The target is the crossover junction endodeoxyribonuclease RuvC from Chloroflexota.

Target sequence: MDIDNLNTVSSNNYRILGVDPGTYKMGVGIIEKDGTDITFNHSEVIEAGKLVLPNRLKLIYNRLTEVIKDFRPKEIAIEQPYVAKNVKAAMAIGNAQAIAMLAAAEFSIPVSSYPPMTVKQSVTDYGASSKEQVKSMVEIILNIQNDLLSYDASDALAVAICHANQMDVISFIGDN

Starting binder sequence: RRLRVERVRRGGERFYRIRTRDVEGLFPENSTIVRALLRYRRRNRDDDDDDERFFLRLLEVARR

Co-folded model of the target and the binder:
Amino acid sequence: MDIDNLNTVSSNNYRILGVDPGTYKMGVGIIEKDGTDITFNHSEVIEAGKLVLPNRLKLIYNRLTEVIKDFRPKEIAIEQPYVAKNVKAAMAIGNAQAIAMLAAAEFSIPVSSYPPMTVKQSVTDYGASSKEQVKSMVEIILNIQNDLLSYDASDALAVAICHANQMDVISFIGDN
Amino acid sequence: RRLRVERVRRGGERFYRIRTRDVEGLFPENSTIVRALLRYRRRNRDDDDDDERFFLRLLEVARR
């Protein structure tokens, strides 16, 4: 038995922070992973909606760094911007994603990013997914009582679940 | 057992066959439905009736 590997594997709560980017509202969701088990830890929505864009970004960055300090996630997963008809909306989401990446880099936390379709498929298994369907699956998977999550929070938790599922795929291939 | 889970191979790939009294489904190895069910079973080993209800609830939500 390799002593170093045993000690590394046996230690701590492994938290994944998921981000649903936006400059008016940013969803934040945290799960804990223990092997293939995942459990709910925290969720919130950072609301910056009445501020001009630079101040919205500042508020989001400051709150995100507070969350990172408080919960000490091992990894951060971010939903990639969706290419939309409205270029300004797409750019705003990209700015929010960049702020989340900057916050993660401040604490040397690795970042993974996922396309919206990948996140939805990872949570629901089936084709087109409504917001209601994603939220319901997140609630069932994490054993959260109905109607406790906003859509922004459930979307952020979905990103974290997606990352946890991807970690299981990599581990399975290695164990083969 | 009221809910049965079996691993099967088909065309070189691995699947899970899940059977209840009234429903049978074949799921890819990476299915979120299967992952959620297996997590639930590990936490609730002594409660076979709840496994079936949990699975059927997952199917209802996922199949829209």

Nothing here has been tested in the lab: the structures are modelled, and every effect on binding is a model's prediction.

Round 1: R39->Y

What happens if the binder's R39, on helix 1, becomes tyrosine? In the baseline, here the starting design, its side chain hydrogen-bonds to the backbone of the target's T36 and to N165, and lies against D37 and I38.

Prediction: the mutation is harmful, and the variant ranks worse. The model finds no placement it trusts, so there are no new contacts to read. A likely reason is charge: tyrosine lacks arginine's positive charge, and acidic D37 is close by. The baseline stays as it was.

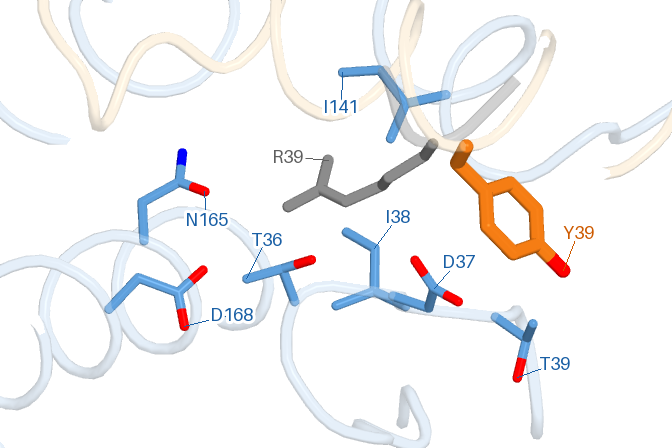
R39->Y on the binder, with the old side chain in gray, the new one in orange and the target's T36, D37, I38, N165 and D168 among the residues in blue. Throughout, dashed lines are the polar contacts of just the one model drawn; a bond that most other predictions lack is treated as absent in the text.

Round 2: R39->A

What if the same arginine is cut back to alanine? The contacts at stake are the same: T36, D37, I38 and N165 on the target.

Prediction: this variant also ranks worse than the baseline, which is kept. Again the modelled complex is too uncertain to show what A39 touches. Alanine has neither the charge nor the length of arginine, so it probably cannot replace those hydrogen bonds.

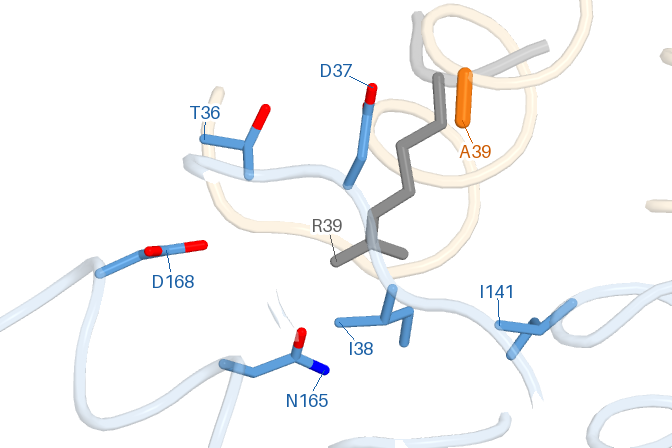
R39->A on the binder, shown with the target's T36, D37, I38, I141, N165 and D168.

Round 3: A36->R

Can helix 1 take a large side chain at position 36? The binder's A36 is small and only grazes the target's I141.

Prediction: arginine here is harmful, and the variant ranks far worse. No reliable pose emerges for it. The likely problem is size and charge together, since a long, charged side chain replaces a tiny one beside a greasy isoleucine. A36 remains in the baseline.

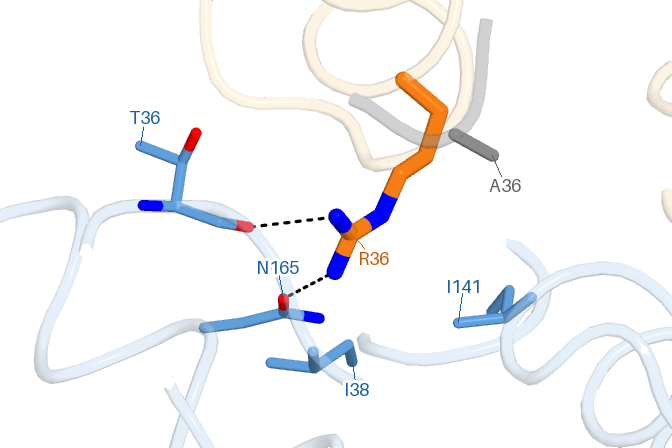
A36->R on the binder, shown with the target's T36, I38, I141 and N165.

Round 4: I33->V + A62->G + R63->N

How do three changes across two helices fare together? I33, on helix 1, lies against the target's D125 and hydrogen-bonds to it through its own backbone. On helix 2, A62 packs against Y126 and makes a backbone hydrogen bond to Q133, while R63 also packs against Y126.

Prediction: the set ranks worse, and none of it is carried forward. The model does not settle on a binding position. All three side chains lose bulk, which may weaken packing, but the round cannot say which mutation matters.

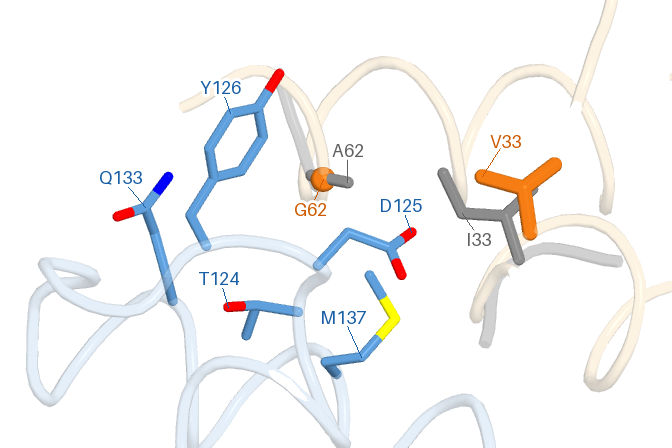
I33->V and A62->G on the binder, shown with the target's T124, D125, Y126, Q133 and M137.

Round 5: F54->Y

What does one added hydroxyl do on helix 2? The binder's F54 packs against the target's I140.

Prediction: the mutation is helpful. The variant ranks better and becomes the new baseline, so Y54 is carried forward. Y54 still packs on I140 and now also hydrogen-bonds to that residue's backbone. Elsewhere, R35 loses its hydrogen bond to N165. The gain plausibly comes from adding a polar contact while keeping the aromatic ring.

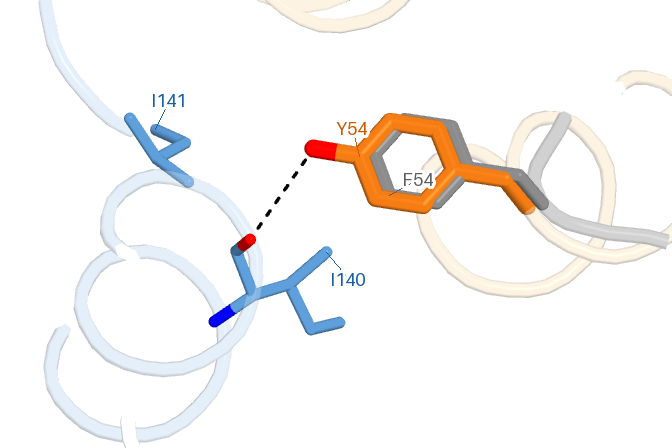
F54->Y on the binder, shown with the target's I140 and I141.

Round 6: A62->H

Could position 62, near the end of helix 2, do more with a larger side chain? In the current baseline, A62 packs on the target's Y126 and M137, and its backbone hydrogen-bonds to Q133.

Prediction: histidine ranks better, and it joins Y54 in the baseline. H62 hydrogen-bonds to D125 and to the backbone of T124, packs on D125 and M137, and keeps the backbone bond to Q133. Nearby, T32 picks up hydrogen bonds to D125 and the backbone of V123, while S31 loses its own bond to D125. Histidine is polar and can hydrogen-bond where alanine's side chain cannot, which probably helps beside an aspartate.

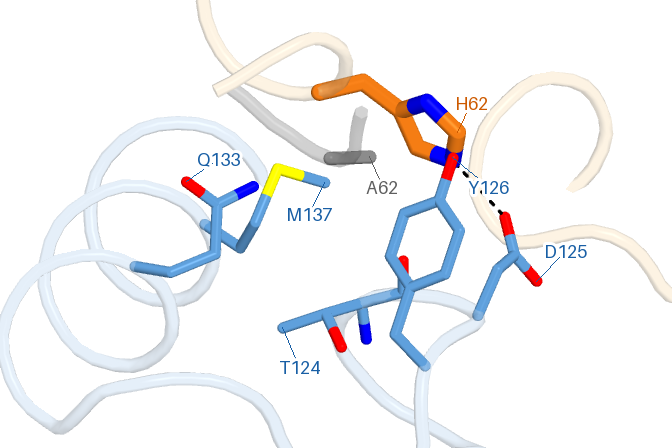
A62->H on the binder, shown with the target's T124, D125, Y126, Q133 and M137.

Round 7: T32->L + H62->N + R64->Y

What if the newly connected corner is changed at three places? The binder's T32, on helix 1, hydrogen-bonds to D125 and to the backbones of S122 and V123, and packs on V123 and M137. H62 has the contacts just described, and R64, at the chain's end, lightly brushes Q133 and S136.

Prediction: the combination is harmful and ranks far worse, so the baseline holds. The variant has no dependable modelled pose. Leucine cannot make threonine's side-chain hydrogen bonds, which may contribute, but the three effects cannot be separated.

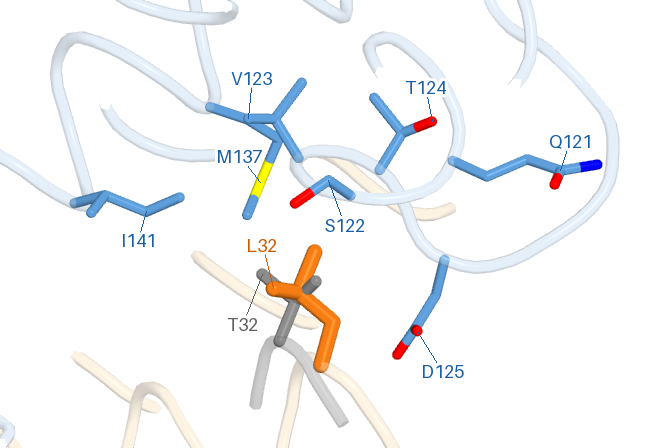
T32->L on the binder, shown with the target's S122, V123, T124, D125 and M137 among others.

Round 8: R9->V + T32->A + R64->Q

And if position 32 shrinks instead, along with two other changes? T32 and R64 have the same contacts as in the previous round. R9, on strand 1, has no lasting contact with the target.

Prediction: this set ranks better, and all three mutations enter the baseline. A32 gives up the side-chain hydrogen bonds but packs on V123 and T124 and keeps its backbone bond to D125. Q64 still only skims Q133. Elsewhere, R35 forms a salt bridge with D168, and H62 gains a hydrogen bond to Y126. Those new polar contacts may outweigh the lost ones, though no single mutation can be credited.

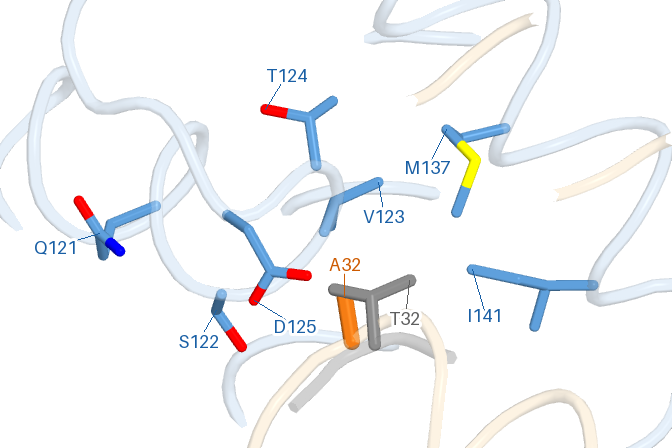
T32->A on the binder, shown with the target's S122, V123, T124, D125 and M137 among others.

Round 9: S31->M

Does the loop before helix 1 accept a bigger, greasier residue? The binder's S31 makes only slight contact with the target's D125.

Prediction: methionine is harmful here, ranking far worse, and S31 stays. The model offers no trustworthy arrangement. Methionine is bulky and nonpolar, a likely mismatch beside a charged aspartate.

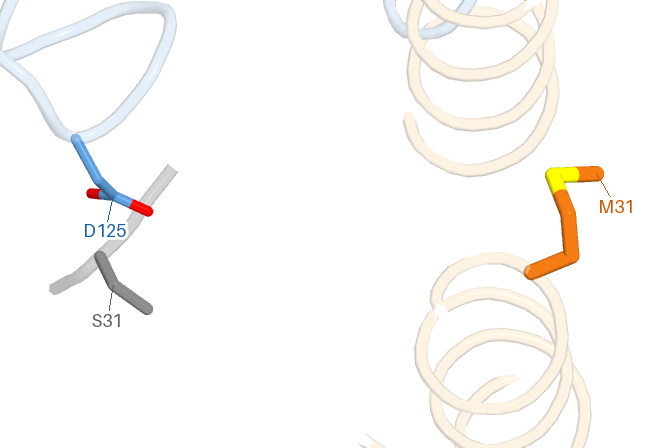
S31->M on the binder, laid onto the earlier design's pose, with the target's D125.

Round 10: R14->H + R35->T + Q64->E

What follows from removing two arginines and adding an acid? R14, on strand 2, has no steady contact. R35, on helix 1, packs on the target's N165 and forms a salt bridge with D168. Q64 lightly meets Q133.

Prediction: the trio ranks far worse and is dropped. No firm pose is available to compare. Threonine is uncharged and cannot keep the salt bridge to D168, a plausible part of the loss, but the mutations were made together.

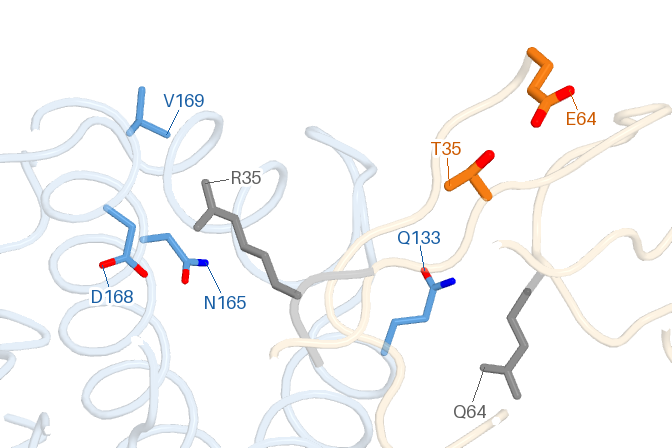
R35->T and Q64->E on the binder, laid onto the earlier design's pose, with the target's Q133, N165, D168 and V169.

Round 11: R43->M + L58->F + Q64->L

Can more nonpolar surface help? R43, on helix 1, hydrogen-bonds to the backbone of the target's I38. L58, on helix 2, packs on M137 and I140, and Q64 remains a marginal contact to Q133.

Prediction: the set is harmful, ranking far worse than the unchanged baseline. The modelled binding mode is unreliable. Methionine cannot supply arginine's hydrogen bond, which might matter, yet the blame cannot be assigned.

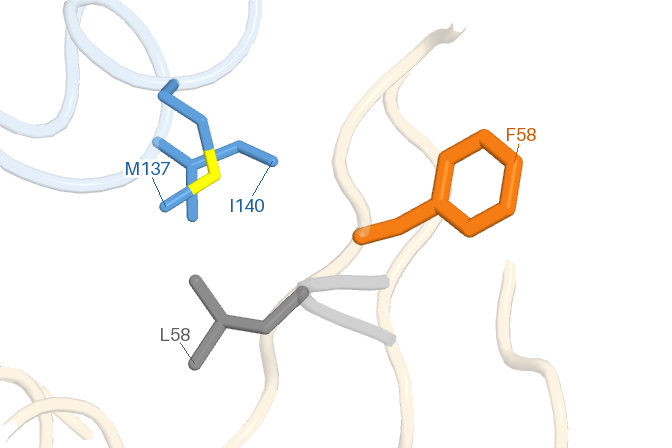
L58->F on the binder, laid onto the earlier design's pose, with the target's M137 and I140.

Round 12: N30->Q

Is a slightly longer version of the same side chain tolerated in the loop? The binder's N30 is barely in contact with the target's V169.

Prediction: surprisingly for so modest a change, it ranks far worse, and N30 is kept. No settled pose comes out of the model. Glutamine has the same amide and is only a little longer, so the contacts do not explain the size of the drop.

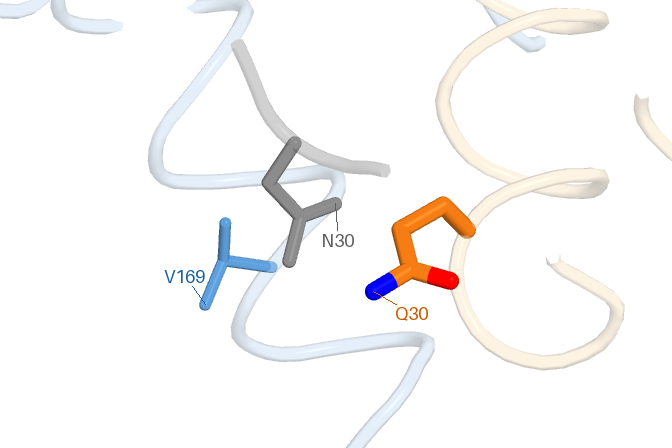
N30->Q on the binder, laid onto the earlier design's pose, with the target's V169.

Round 13: E29->Q + L58->V + Q64->E

What if L58 is trimmed rather than enlarged, with two changes alongside? L58 packs on the target's M137 and I140. E29, in the loop, just reaches F172, and Q64 just reaches Q133.

Prediction: the variant ranks far worse, and the baseline is unchanged. Its position on the target is left unresolved. Valine is smaller than leucine and may fill the space against M137 and I140 less well, but the other two mutations could share the blame.

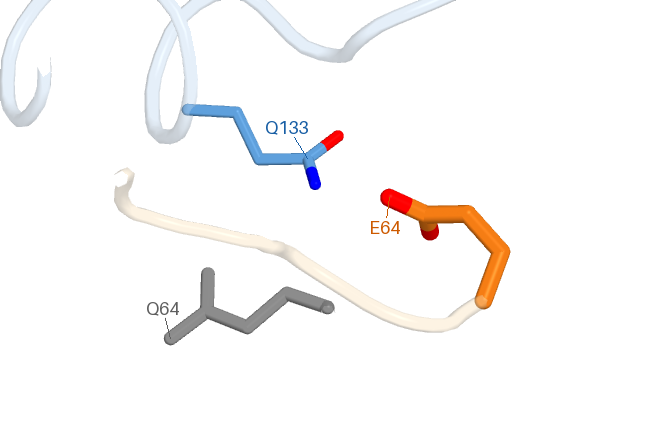
Q64->E on the binder, laid onto the earlier design's pose, with the target's Q133.

Round 14: Q64->V

What does position 64 do when changed alone? Q64 has only its faint contact with the target's Q133.

Prediction: valine is harmful, and the variant ranks worse, so Q64 stays. This time there is a pose to read: V64 touches Q133 as faintly as before, while H62 loses its hydrogen bond to Y126. That loss may play a part, but the contacts leave much of the result unexplained.

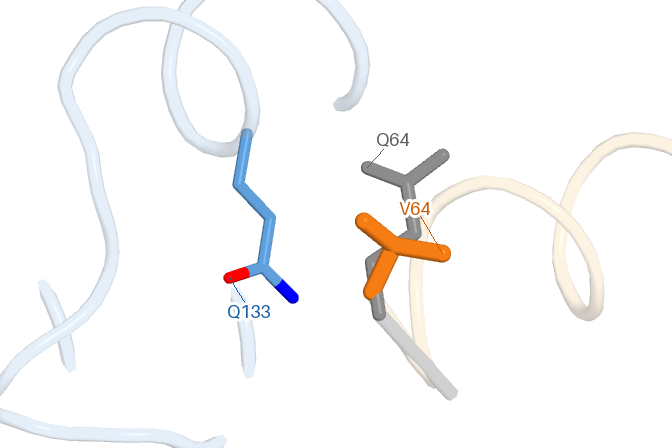
Q64->V on the binder, shown with the target's Q133.

Round 15: R42->Q

Is the charge at position 42 essential? The binder's R42, on helix 1, hydrogen-bonds to the target's T36 and forms a salt bridge with D37.

Prediction: the mutation is harmless, ranking about level with the baseline, which keeps R42. Q42 only grazes T36, but neighboring R43 now forms a salt bridge with D37. H62 loses its contacts with Y126. The second arginine probably makes up for the lost charge.

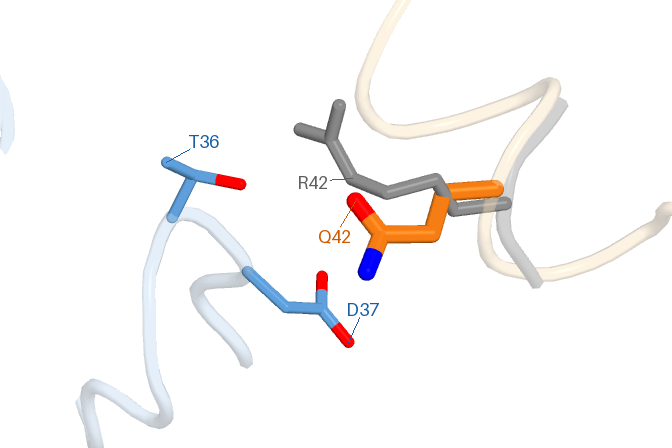
R42->Q on the binder, shown with the target's T36 and D37.

Round 16: N30->Q + R39->E + Q64->K

What if the charge at position 39 is reversed, with changes at 30 and 64? R39 now hydrogen-bonds to N165 and the backbone of T36, packs on I38, and has a salt bridge with D168. N30 and Q64 have only slight contacts, with V169 and Q133.

Prediction: the set ranks far worse and is not adopted. It yields no convincing pose. Glutamate would probably be repelled by D37 and D168, but N30->Q ranks far worse even alone, so the cause stays mixed.

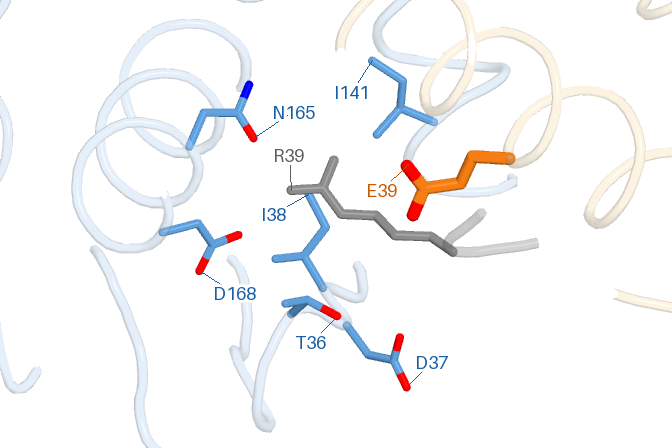
R39->E on the binder, laid onto the earlier design's pose, with the target's T36, D37, I38, N165 and D168 among others.

The best design

The overall best is the baseline from round 8, carrying F54->Y, A62->H, R9->V, T32->A and R64->Q. It is predicted to rank far better than the starting design.

Final binder sequence: RRLRVERVVRGGERFYRIRTRDVEGLFPENSAIVRALLRYRRRNRDDDDDDERYFLRLLEVHRQ

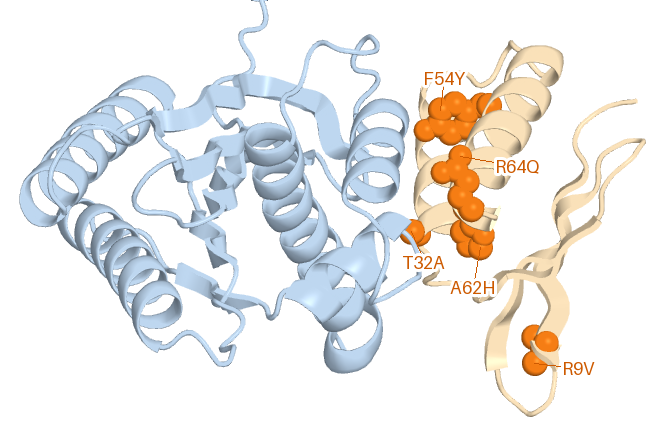
The whole final complex, with the target in pale blue, the binder in pale orange, and the side chains that differ from the start as orange spheres.

What this target wants from a binder

The predictions favor positive charge on helix 1, facing the target's D37 and D168. R39 is the clearest case: tyrosine and alanine each rank worse alone. R35 and R43 also make polar contacts worth keeping, though they were only changed in groups. R42 looks replaceable by glutamine while R43 is there.

On helix 2, they favor a tyrosine at 54, which both packs on I140 and hydrogen-bonds to its backbone, and a histidine at 62, beside D125 and Y126. Leucine at 58 suits M137 and I140; phenylalanine and valine appear only in losing groups, so that lesson is tentative.

Where helix 1 begins, alanine at 32 is compatible with the best design, though its own effect is untested. The advice is to keep 36 small, to avoid methionine at 31, and to leave N30 alone even though its contacts do not show why. At 64, glutamine is the safest choice seen: valine ranks worse alone, and the other replacements were tried only in groups that lost.